The target is an anti-sigma factor antagonist from Actinomycetes, and the sequence shown may be one domain of it: MPVVVIGGEIDTSNDAEISRVIGAQLEPRMPLVVVDLRKVRFLGSAGVRLLLENHLLARSVGTTFIVVADHRVVLRPLEITGLDHIVELHSGFPELVDHSSP
The starting design is a nanobody, numbered sequentially along its chain: QVQLVESGGGLVQAGGSLRLSCAASESLSSFRSMGWFRQAPGPEREFVATINTYNGRTYYRNSVKGRFTISRDNAKNTVYLQMNNMKPEDTAVYYCAATLLIFVDDPELYLYWGQGTQVTVSS

Predicted starting complex, target first:
């Protein structure tokens, strides 16, 4: 299970590199890719955009794309933009390893 | 591939009106927000108007409120910008844009863009 762990600030200064790293995990068409944002201290509009773009890319290649976040600094931008209703969002890893049937 | 095609641009005298159209290649329900941005000479695209395609709410740049109206026709997959009482300051290339996000004025959050249509307001 590929996990991309991102920390610090996500903004226009580093969004292209972050997208490249996430995109590289999508190239093998793994069944699941996780992006862990729990160490992120700032998520700007560039960060919201890159998450949406990689979600769409993952969907196009049949990969499940999951975002992990548990702090308001990340959760609030996701809620304000409505991205929290588009991407699969979890607060931690234990919930991610179970099968998805109710 | 999503395509947005603008039309209706042109030359108008100050005080006049134009109506821009943006035809989408997909149902408007495929997006959450659609809107219009403009670019005068310079690097930045300036927010003009947006419509939430889910609930129909509209938002406007302050300088165009009362003069411009954004609307939609779901049957034609088209969004319109009615521009009245136009001023020389409205001269720009106008771009249609769409996104899956609920956001009003940040061009960074819009994923899909048209090619632009020139609007020129002569004094």
The structures here are predicted, and each verdict on binding is computed from the interfaces in those predictions, not measured.

## Trial 1: L100N + E108D + L109D + Y110F

All four substitutions fall in the binder's CDR3 loop. In the starting design, L100 packs against the target's helix residues L52 and L56, and L109 against S45 and V48. E108 lies on R49 with its negative charge close to the target's D15. E108 and Y110 each make a backbone hydrogen bond to R49.

There is reason to expect, from the prediction, that this combination makes binding to the target much weaker. No dependable placement emerges for the new side chains. A likely reason is that an amide and an acid now stand where two greasy leucines met the target's helix. The starting design remains the current lead.

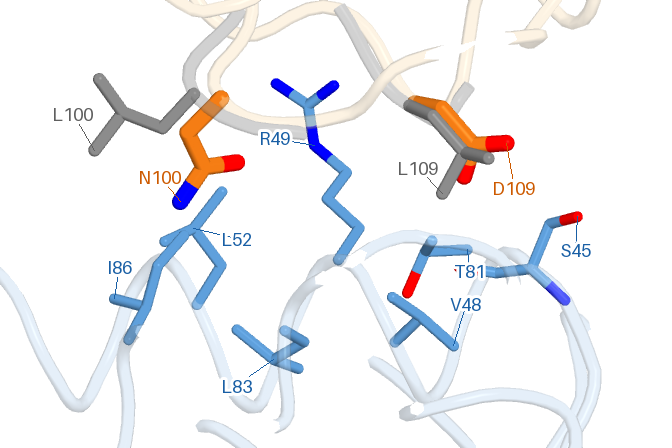
L100N and L109D, with the old side chains in gray, the new ones in orange and target residues including S45, V48 and L52 in blue. The close-ups each come from a single predicted structure, whose polar contacts are dashed; the text goes by what most predictions agree on, which may be fewer bonds.

## Trial 2: I102L + D106R + E108N

I102 sits in the middle of CDR3, where its backbone pairs with the backbone of the target's T81 and its side chain packs on T81 and G82. D106 hydrogen-bonds to S45. E108 rests on R49, near D15, and bonds to R49 through its backbone.

In silico, the I102L + D106R + E108N variant's affinity is far below that of the current lead, which stays unchanged. The model gives no trustworthy contacts for the new residues. D106R is the most drastic change chemically, putting a long, positive side chain where a short, negative one met S45, and that may be part of the cause.

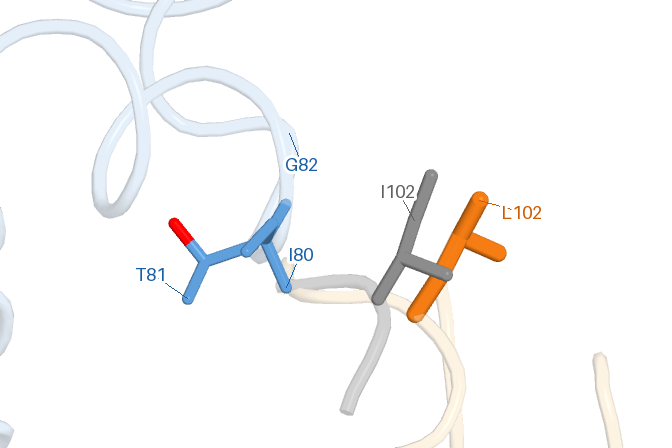
I102L, with the variant laid onto the earlier design's pose and the target's I80, T81 and G82 drawn.

## Trial 3: L100W + L101H

These neighbors both face the target's hydrophobic surface. L100 packs on L52 and L56, while L101 packs on L52, T81 and L83.

L100W + L101H, within the binding region of the binder, is predicted to disfavor binding to the target strongly. The new side chains have no settled position in the model. Histidine is more polar than leucine and tryptophan is much bulkier, so the pair probably suits this leucine-lined surface less well. Which of the two matters more cannot be told. The current lead is kept.

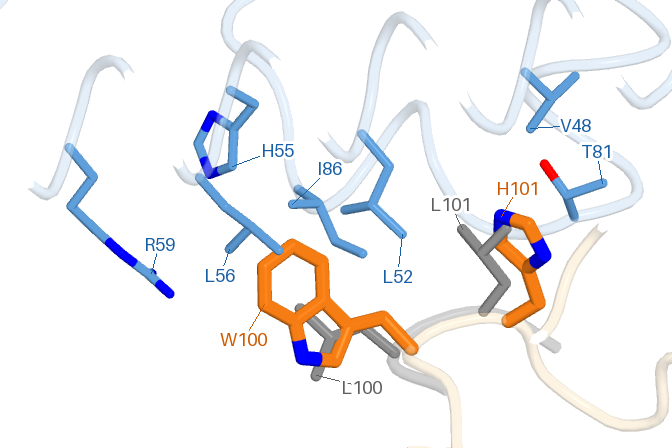
L100W and L101H, with the variant laid onto the earlier design's pose and target residues including L52, L56 and T81 drawn.

## Trial 4: L100Q + E108N

L100 again starts out packed on the target's L52 and L56. E108 lies over R49, bonds to it through the backbone, and holds its negative charge close to the like charge of D15.

With L100Q + E108N, the binder is predicted to bind the target less tightly, by a plain margin. Neither new side chain is placed with confidence. E108N removes a like-charge clash, which ought to help if anything, so the likelier burden is glutamine's polar amide set against two leucines. The pair was not separated, though, and the current lead carries on unaltered.

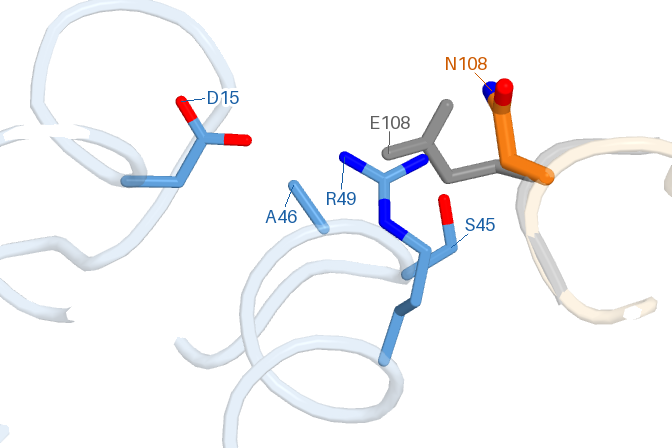
E108N, with the target's D15, S45, A46 and R49 drawn.

## Trial 5: I102V + D106K

I102 contributes the backbone pairing with T81 and packs on T81 and G82. D106 supplies the hydrogen bond to S45.

With I102V + D106K introduced, the predicted affinity of the binder for the target falls plainly. The model offers no reliable contacts for valine or lysine. Valine is only a little smaller than isoleucine, whereas lysine reverses the charge at 106, so the second substitution is the more suspect, without being proven responsible. Neither is carried forward.

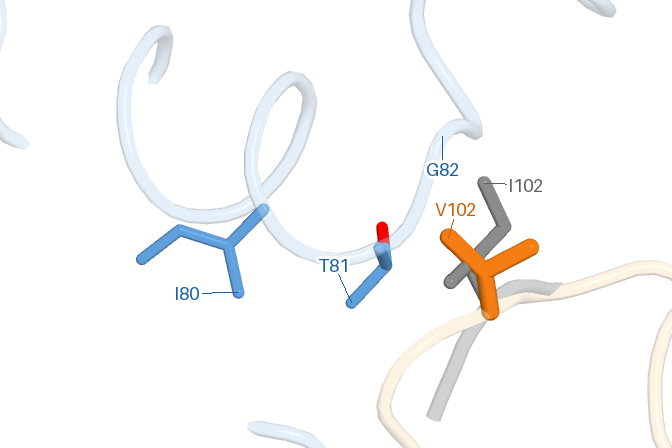
I102V, with the target's I80, T81 and G82 drawn.

## Trial 6: D106Y + L109F

Both positions meet the start of the same target helix. D106 hydrogen-bonds to S45, and L109 packs on S45 and V48.

The D106Y + L109F variant's predicted grip on the target is much looser than before. The new rings find no well-defined seat. Both are larger than the side chains they replace, and crowding around S45 is a reasonable guess at the cause. The current lead is still the starting design.

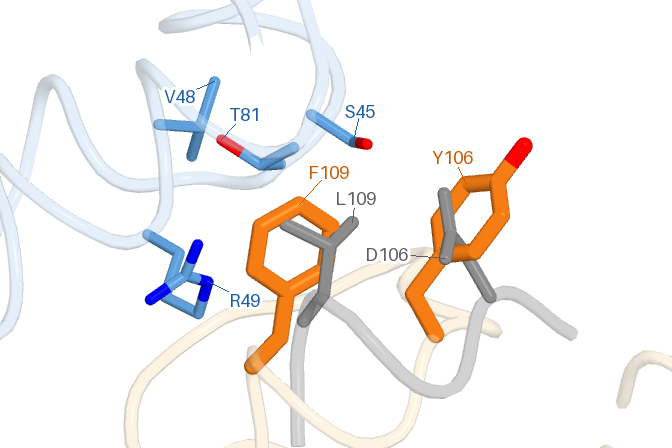
D106Y and L109F, with the target's S45, V48, R49 and T81 drawn.

## Trial 7: I102Y + V104G

I102 packs on the target's T81 and G82 and pairs with T81 through its backbone. V104, two residues along CDR3, has no steady contact with the target.

There is reason to expect that I102Y + V104G makes binding to the target stronger, by a plain margin in the prediction. Y102 keeps the backbone pairing with T81, and its side chain now packs on G82, H85 and I86. G104 still touches nothing steadily. Elsewhere, L101 gains packing on V48, F103 gains a backbone pairing with T81, and D106 packs on S45. The larger aromatic side chain probably covers more of the target, though V104G may contribute. Both substitutions enter the current lead.

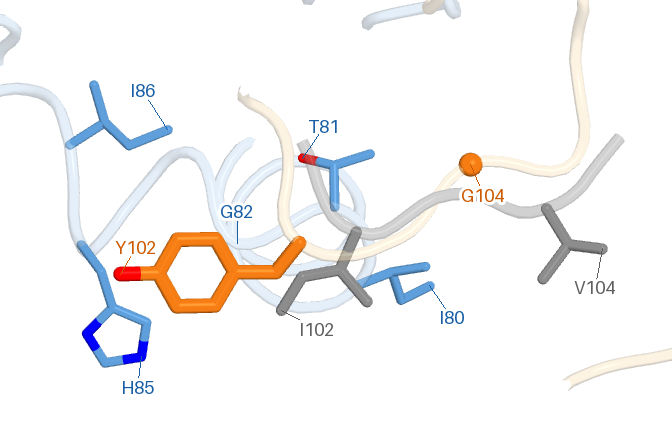
I102Y and V104G, with the target's I80, T81, G82, H85 and I86 drawn.

## Trial 8: L101V + L109A

In the updated lead, L101 packs on the target's V48, L52, T81 and L83, and L109 on S45, V48 and T81.

In silico, the L101V + L109A variant's affinity declines sharply relative to the current lead. No firm contacts are modelled for the new residues. Both remain hydrophobic but are smaller than leucine, so lost contact area is the simplest explanation. The lead keeps both leucines.

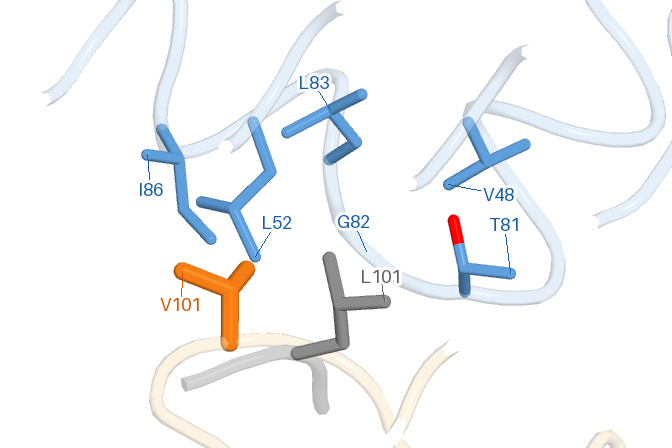
L101V, with the variant laid onto the earlier design's pose and target residues including V48, L52, T81 and L83 drawn.

## Trial 9: L101K + Y110M

L101 is surrounded by the target's V48, L52, T81 and L83. Y110 reaches R49 through a backbone hydrogen bond, not through its side chain.

L101K + Y110M, within the binding region of the binder, is predicted to disfavor binding to the target by a large margin. The model cannot fix either new side chain in place. Lysine brings a positive charge into a mostly greasy setting, a likely penalty; the part played by Y110M is unclear. The current lead stands.

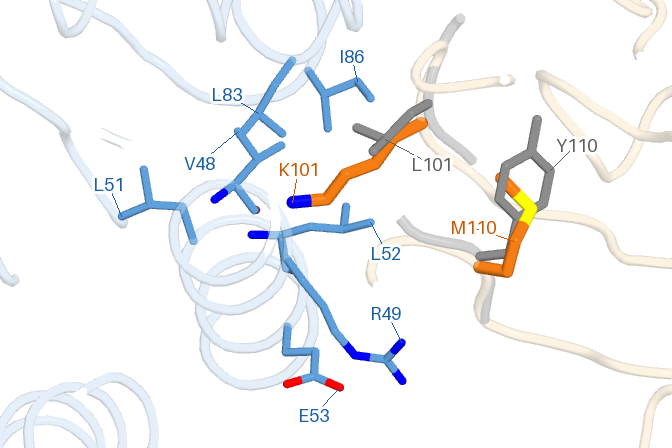
L101K and Y110M, with the variant laid onto the earlier design's pose and target residues including V48, R49 and L52 drawn.

## Trial 10: L101P + Y102N + F103I + L111I

This set covers three consecutive CDR3 residues and one further along. L101 packs on the target's V48, L52, T81 and L83. Y102 packs on G82, H85 and I86, F103 packs on I80, and both pair with T81 through their backbones. L111 packs on L52.

With L101P + Y102N + F103I + L111I, the binder is predicted to bind the target far less tightly. Its new contacts are too uncertain to read. Proline restricts the backbone, which may disturb the neighboring pairings with T81, but four simultaneous changes leave the blame shared. None is adopted.

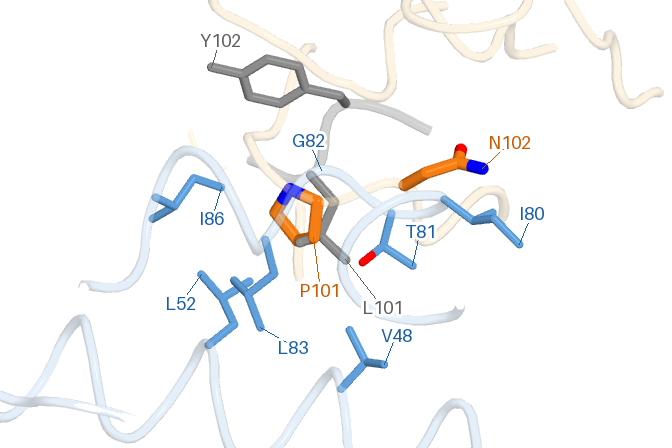
L101P and Y102N, with target residues including V48, L52, T81 and H-bonding neighbor G82 drawn.

## Trial 11: E108Q + Y110G + L111F

E108 packs on the target's S45, lies near D15, and makes a backbone hydrogen bond to R49. Y110 makes another such bond to R49. L111 packs on L52.

With E108Q + Y110G + L111F introduced, the predicted affinity of the binder for the target falls steeply. None of the three new residues has a dependable position. Glycine makes the chain more flexible just where it bonds to R49, and this could contribute, as could the bulkier phenylalanine. The current lead does not change.

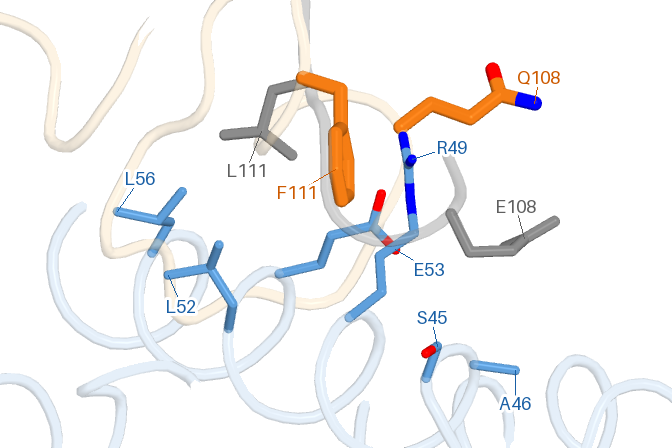
E108Q and L111F, with the variant laid onto the earlier design's pose and target residues including S45, R49 and L52 drawn.

## Trial 12: L101R + Y102K + F103Y + L111G

The same four positions as in trial 10 change here, from the same contacts: L101 on V48, L52, T81 and L83; Y102 on G82, H85 and I86; F103 on I80; and L111 on L52, with the backbones of Y102 and F103 paired to T81.

The L101R + Y102K + F103Y + L111G variant's predicted grip on the target is far looser than before. The model yields no secure contacts for the replacements. Two adjacent positive charges in place of a leucine and a tyrosine are a probable cost on this largely uncharged patch. The current lead remains that of trial 7.

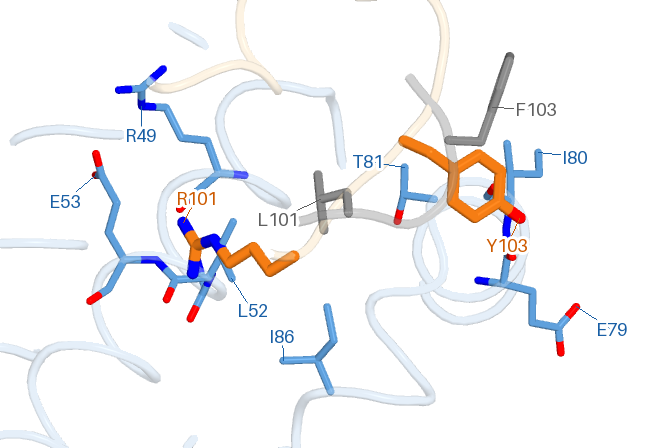
L101R and F103Y, with the variant laid onto the earlier design's pose and target residues including L52, I80 and T81 drawn.

## Trial 13: S33T + Y112W

S33 is in CDR1 and Y112 near the end of CDR3. Neither has a steady contact with the target.

There is reason to expect that S33T + Y112W makes binding to the target stronger, a plain gain in the prediction. Yet T33 and W112 do not steadily touch the target either, so the contacts do not explain the result. Both substitutions join the current lead.

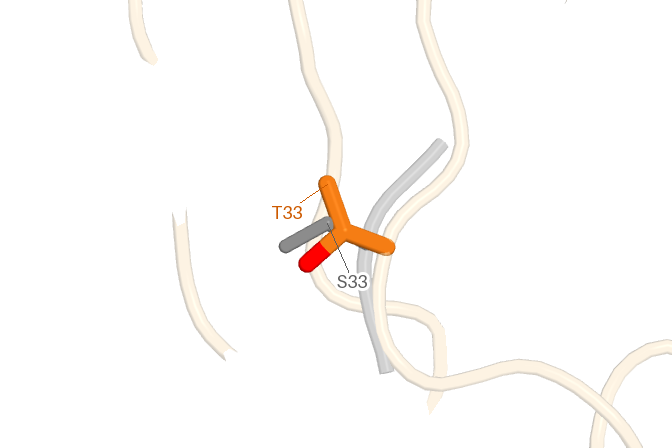
S33T, with no target residue close enough to be drawn.

## Trial 14: R32N + Y54G + E108N

R32 in CDR1 and Y54 in CDR2 make no steady contact with the target. E108 in CDR3 packs on S45 and bonds to R49 through its backbone.

In silico, the R32N + Y54G + E108N variant's affinity improves plainly over the current lead. N108 keeps the backbone bond to R49 and gains a hydrogen bond to S45, while Y102 loses its packing on H85. N32 and G54 remain without steady contacts. The new polar contact at S45 is a plausible source of the gain, but the other two changes cannot be ruled out. All three are carried forward.

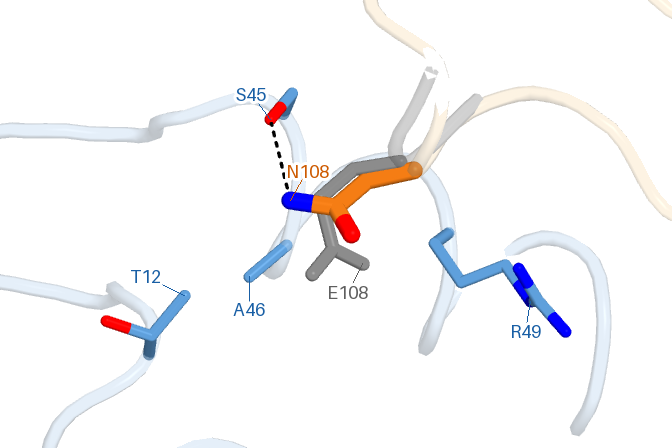
E108N, with the target's T12, S45, A46 and R49 drawn.

## Trial 15: T53V + N55S + F103G + N108Q

T53 and N55, both in CDR2, have no steady contact with the target. F103 packs on I80 and pairs with T81 through its backbone. N108 hydrogen-bonds to S45 and, through its backbone, to R49.

T53V + N55S + F103G + N108Q, within the binding region of the binder, is predicted to favor binding to the target, again by a plain margin. G103 loses its steady contacts, and Q108 only grazes T12, S45, A46 and R49. Y102 now packs on T81 but no longer on I86, W112 gains L56, D106 loses its packing on S45, and Y110 loses its backbone bond to R49. With losses and gains so mixed, the contacts do not clearly account for the improvement. The four substitutions enter the current lead.

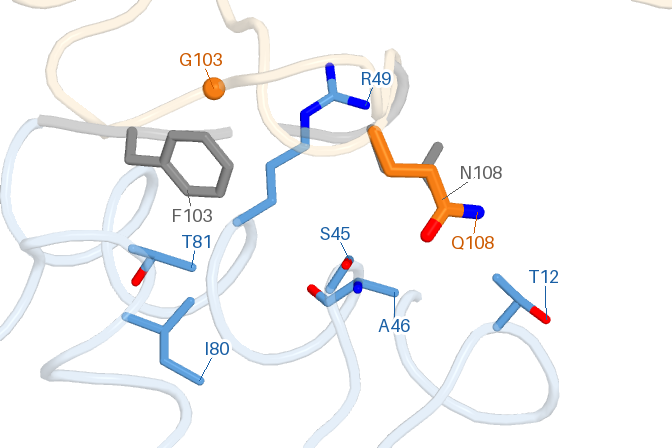
F103G and N108Q, with target residues including S45, R49, I80 and T81 drawn.

## Trial 16: Y102I + D106N + Y110H + W112T

Y102 packs on the target's T81 and G82 and pairs with T81 through its backbone. D106 hydrogen-bonds to S45, Y110 lightly brushes R49, and W112 packs on L56.

With Y102I + D106N + Y110H + W112T, the binder is predicted to bind the target much less tightly. No new contact is modelled reliably. The set removes two large aromatic side chains that pack on the target, a likely loss, though D106N also takes away a charge. The current lead is retained.

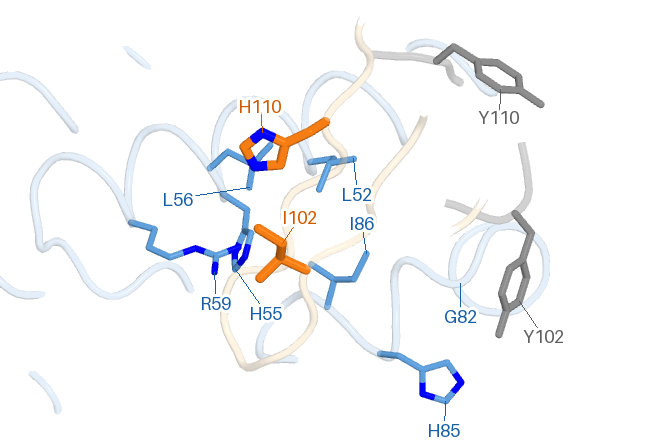
Y102I and Y110H, with the variant laid onto the earlier design's pose and target residues including L52, L56 and G82 drawn.

## Trial 17: L100I + Y102V + Y110E

L100 packs on the target's L52 and L56, Y102 on T81 and G82 with its backbone paired to T81, and Y110 makes only slight contact with R49.

With L100I + Y102V + Y110E introduced, the predicted affinity of the binder for the target falls by a large margin. The replacements have no clear resting place. Valine is much smaller than tyrosine and probably covers less of the target; L100I is a milder change whose share is unknown. The current lead holds.

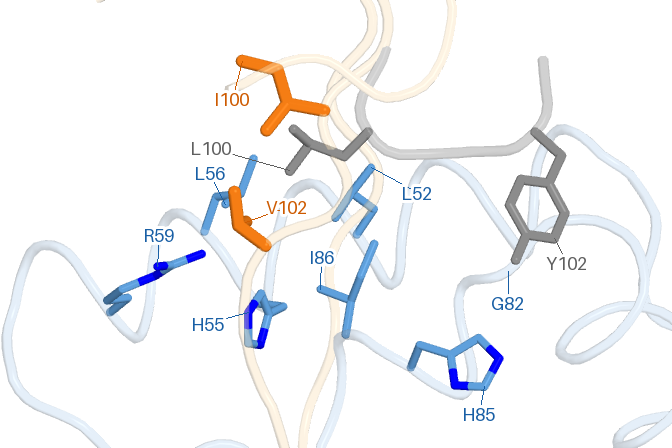
L100I and Y102V, with the variant laid onto the earlier design's pose and target residues including L52, L56 and G82 drawn.

## Trial 18: L109G + Y110S + L111I

L109 packs on the target's S45, V48 and T81, and L111 on L52. Y110 just grazes R49.

The L109G + Y110S + L111I variant's predicted grip on the target is far looser than before. The new residues make no contacts that can be trusted. Glycine has no side chain with which to replace leucine's packing, which is the likeliest loss. The substitutions are not kept.

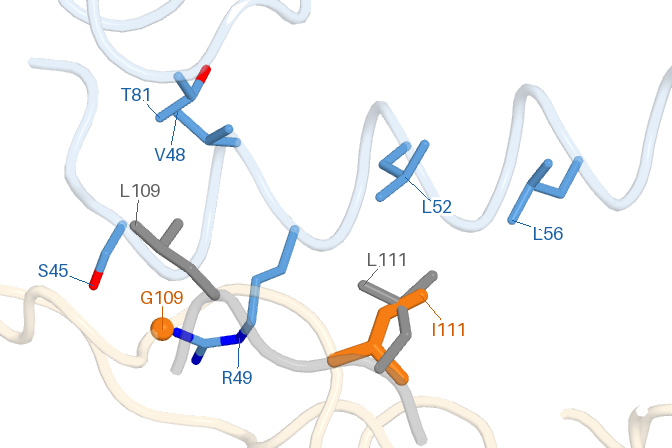
L109G and L111I, with target residues including S45, V48, L52 and T81 drawn.

## What this target wants from a binder

The best design overall is the variant from trial 15, predicted to bind far better than the starting design: QVQLVESGGGLVQAGGSLRLSCAASESLSSFNTMGWFRQAPGPEREFVATINVGSGRTYYRNSVKGRFTISRDNAKNTVYLQMNNMKPEDTAVYYCAATLLYGGDDPQLYLWWGQGTQVTVSS

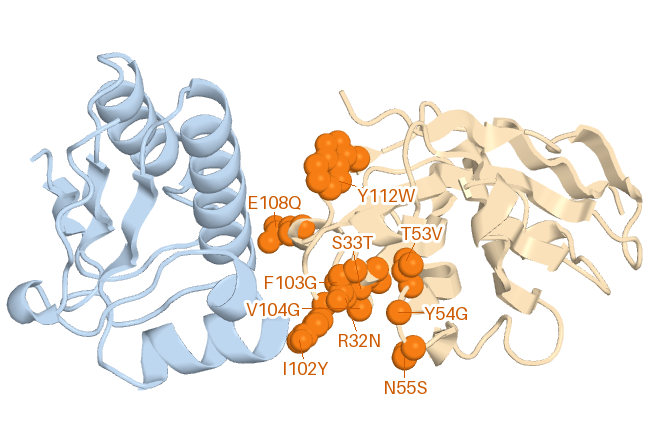
The whole final complex, with the target in pale blue, the binder in pale orange and the side chains that differ from the start as orange spheres.

The predictions favor a CDR3 that sets greasy side chains against the target's helices. Leucines at 100, 101, 109 and 111 cover V48, L52, L56, T81 and L83, together with S45. Every variant that replaces any of them is predicted to be worse, whether the newcomer is polar, charged, smaller, bulkier or, at 100 and 111, isoleucine. Each came with other changes, so no single leucine is proven essential, but keeping all four is the favored course.

At 102, the predictions favor tyrosine, which packs on T81 and G82 while its backbone pairs with T81. It arrived alongside V104G, and variants that replace it with asparagine, lysine, isoleucine or valine all fare far worse, always in company. At 106, aspartate, with its hydrogen bond to S45, looks best left alone: arginine, lysine, tyrosine and asparagine all appear only in weaker variants.

Position 108 is more forgiving. Asparagine and then glutamine replace glutamate there in improved variants, though both also appear in weaker ones, so the neighboring changes seem to matter more. Tryptophan at 112 comes to pack on L56 and is worth keeping, while glycine is accepted at 103 and 104. Changes at 110 appear only in weaker variants, for reasons the contacts leave open. The gains that include CDR1 and CDR2 substitutions come without steady contacts from those loops, so they offer no clear contact rule.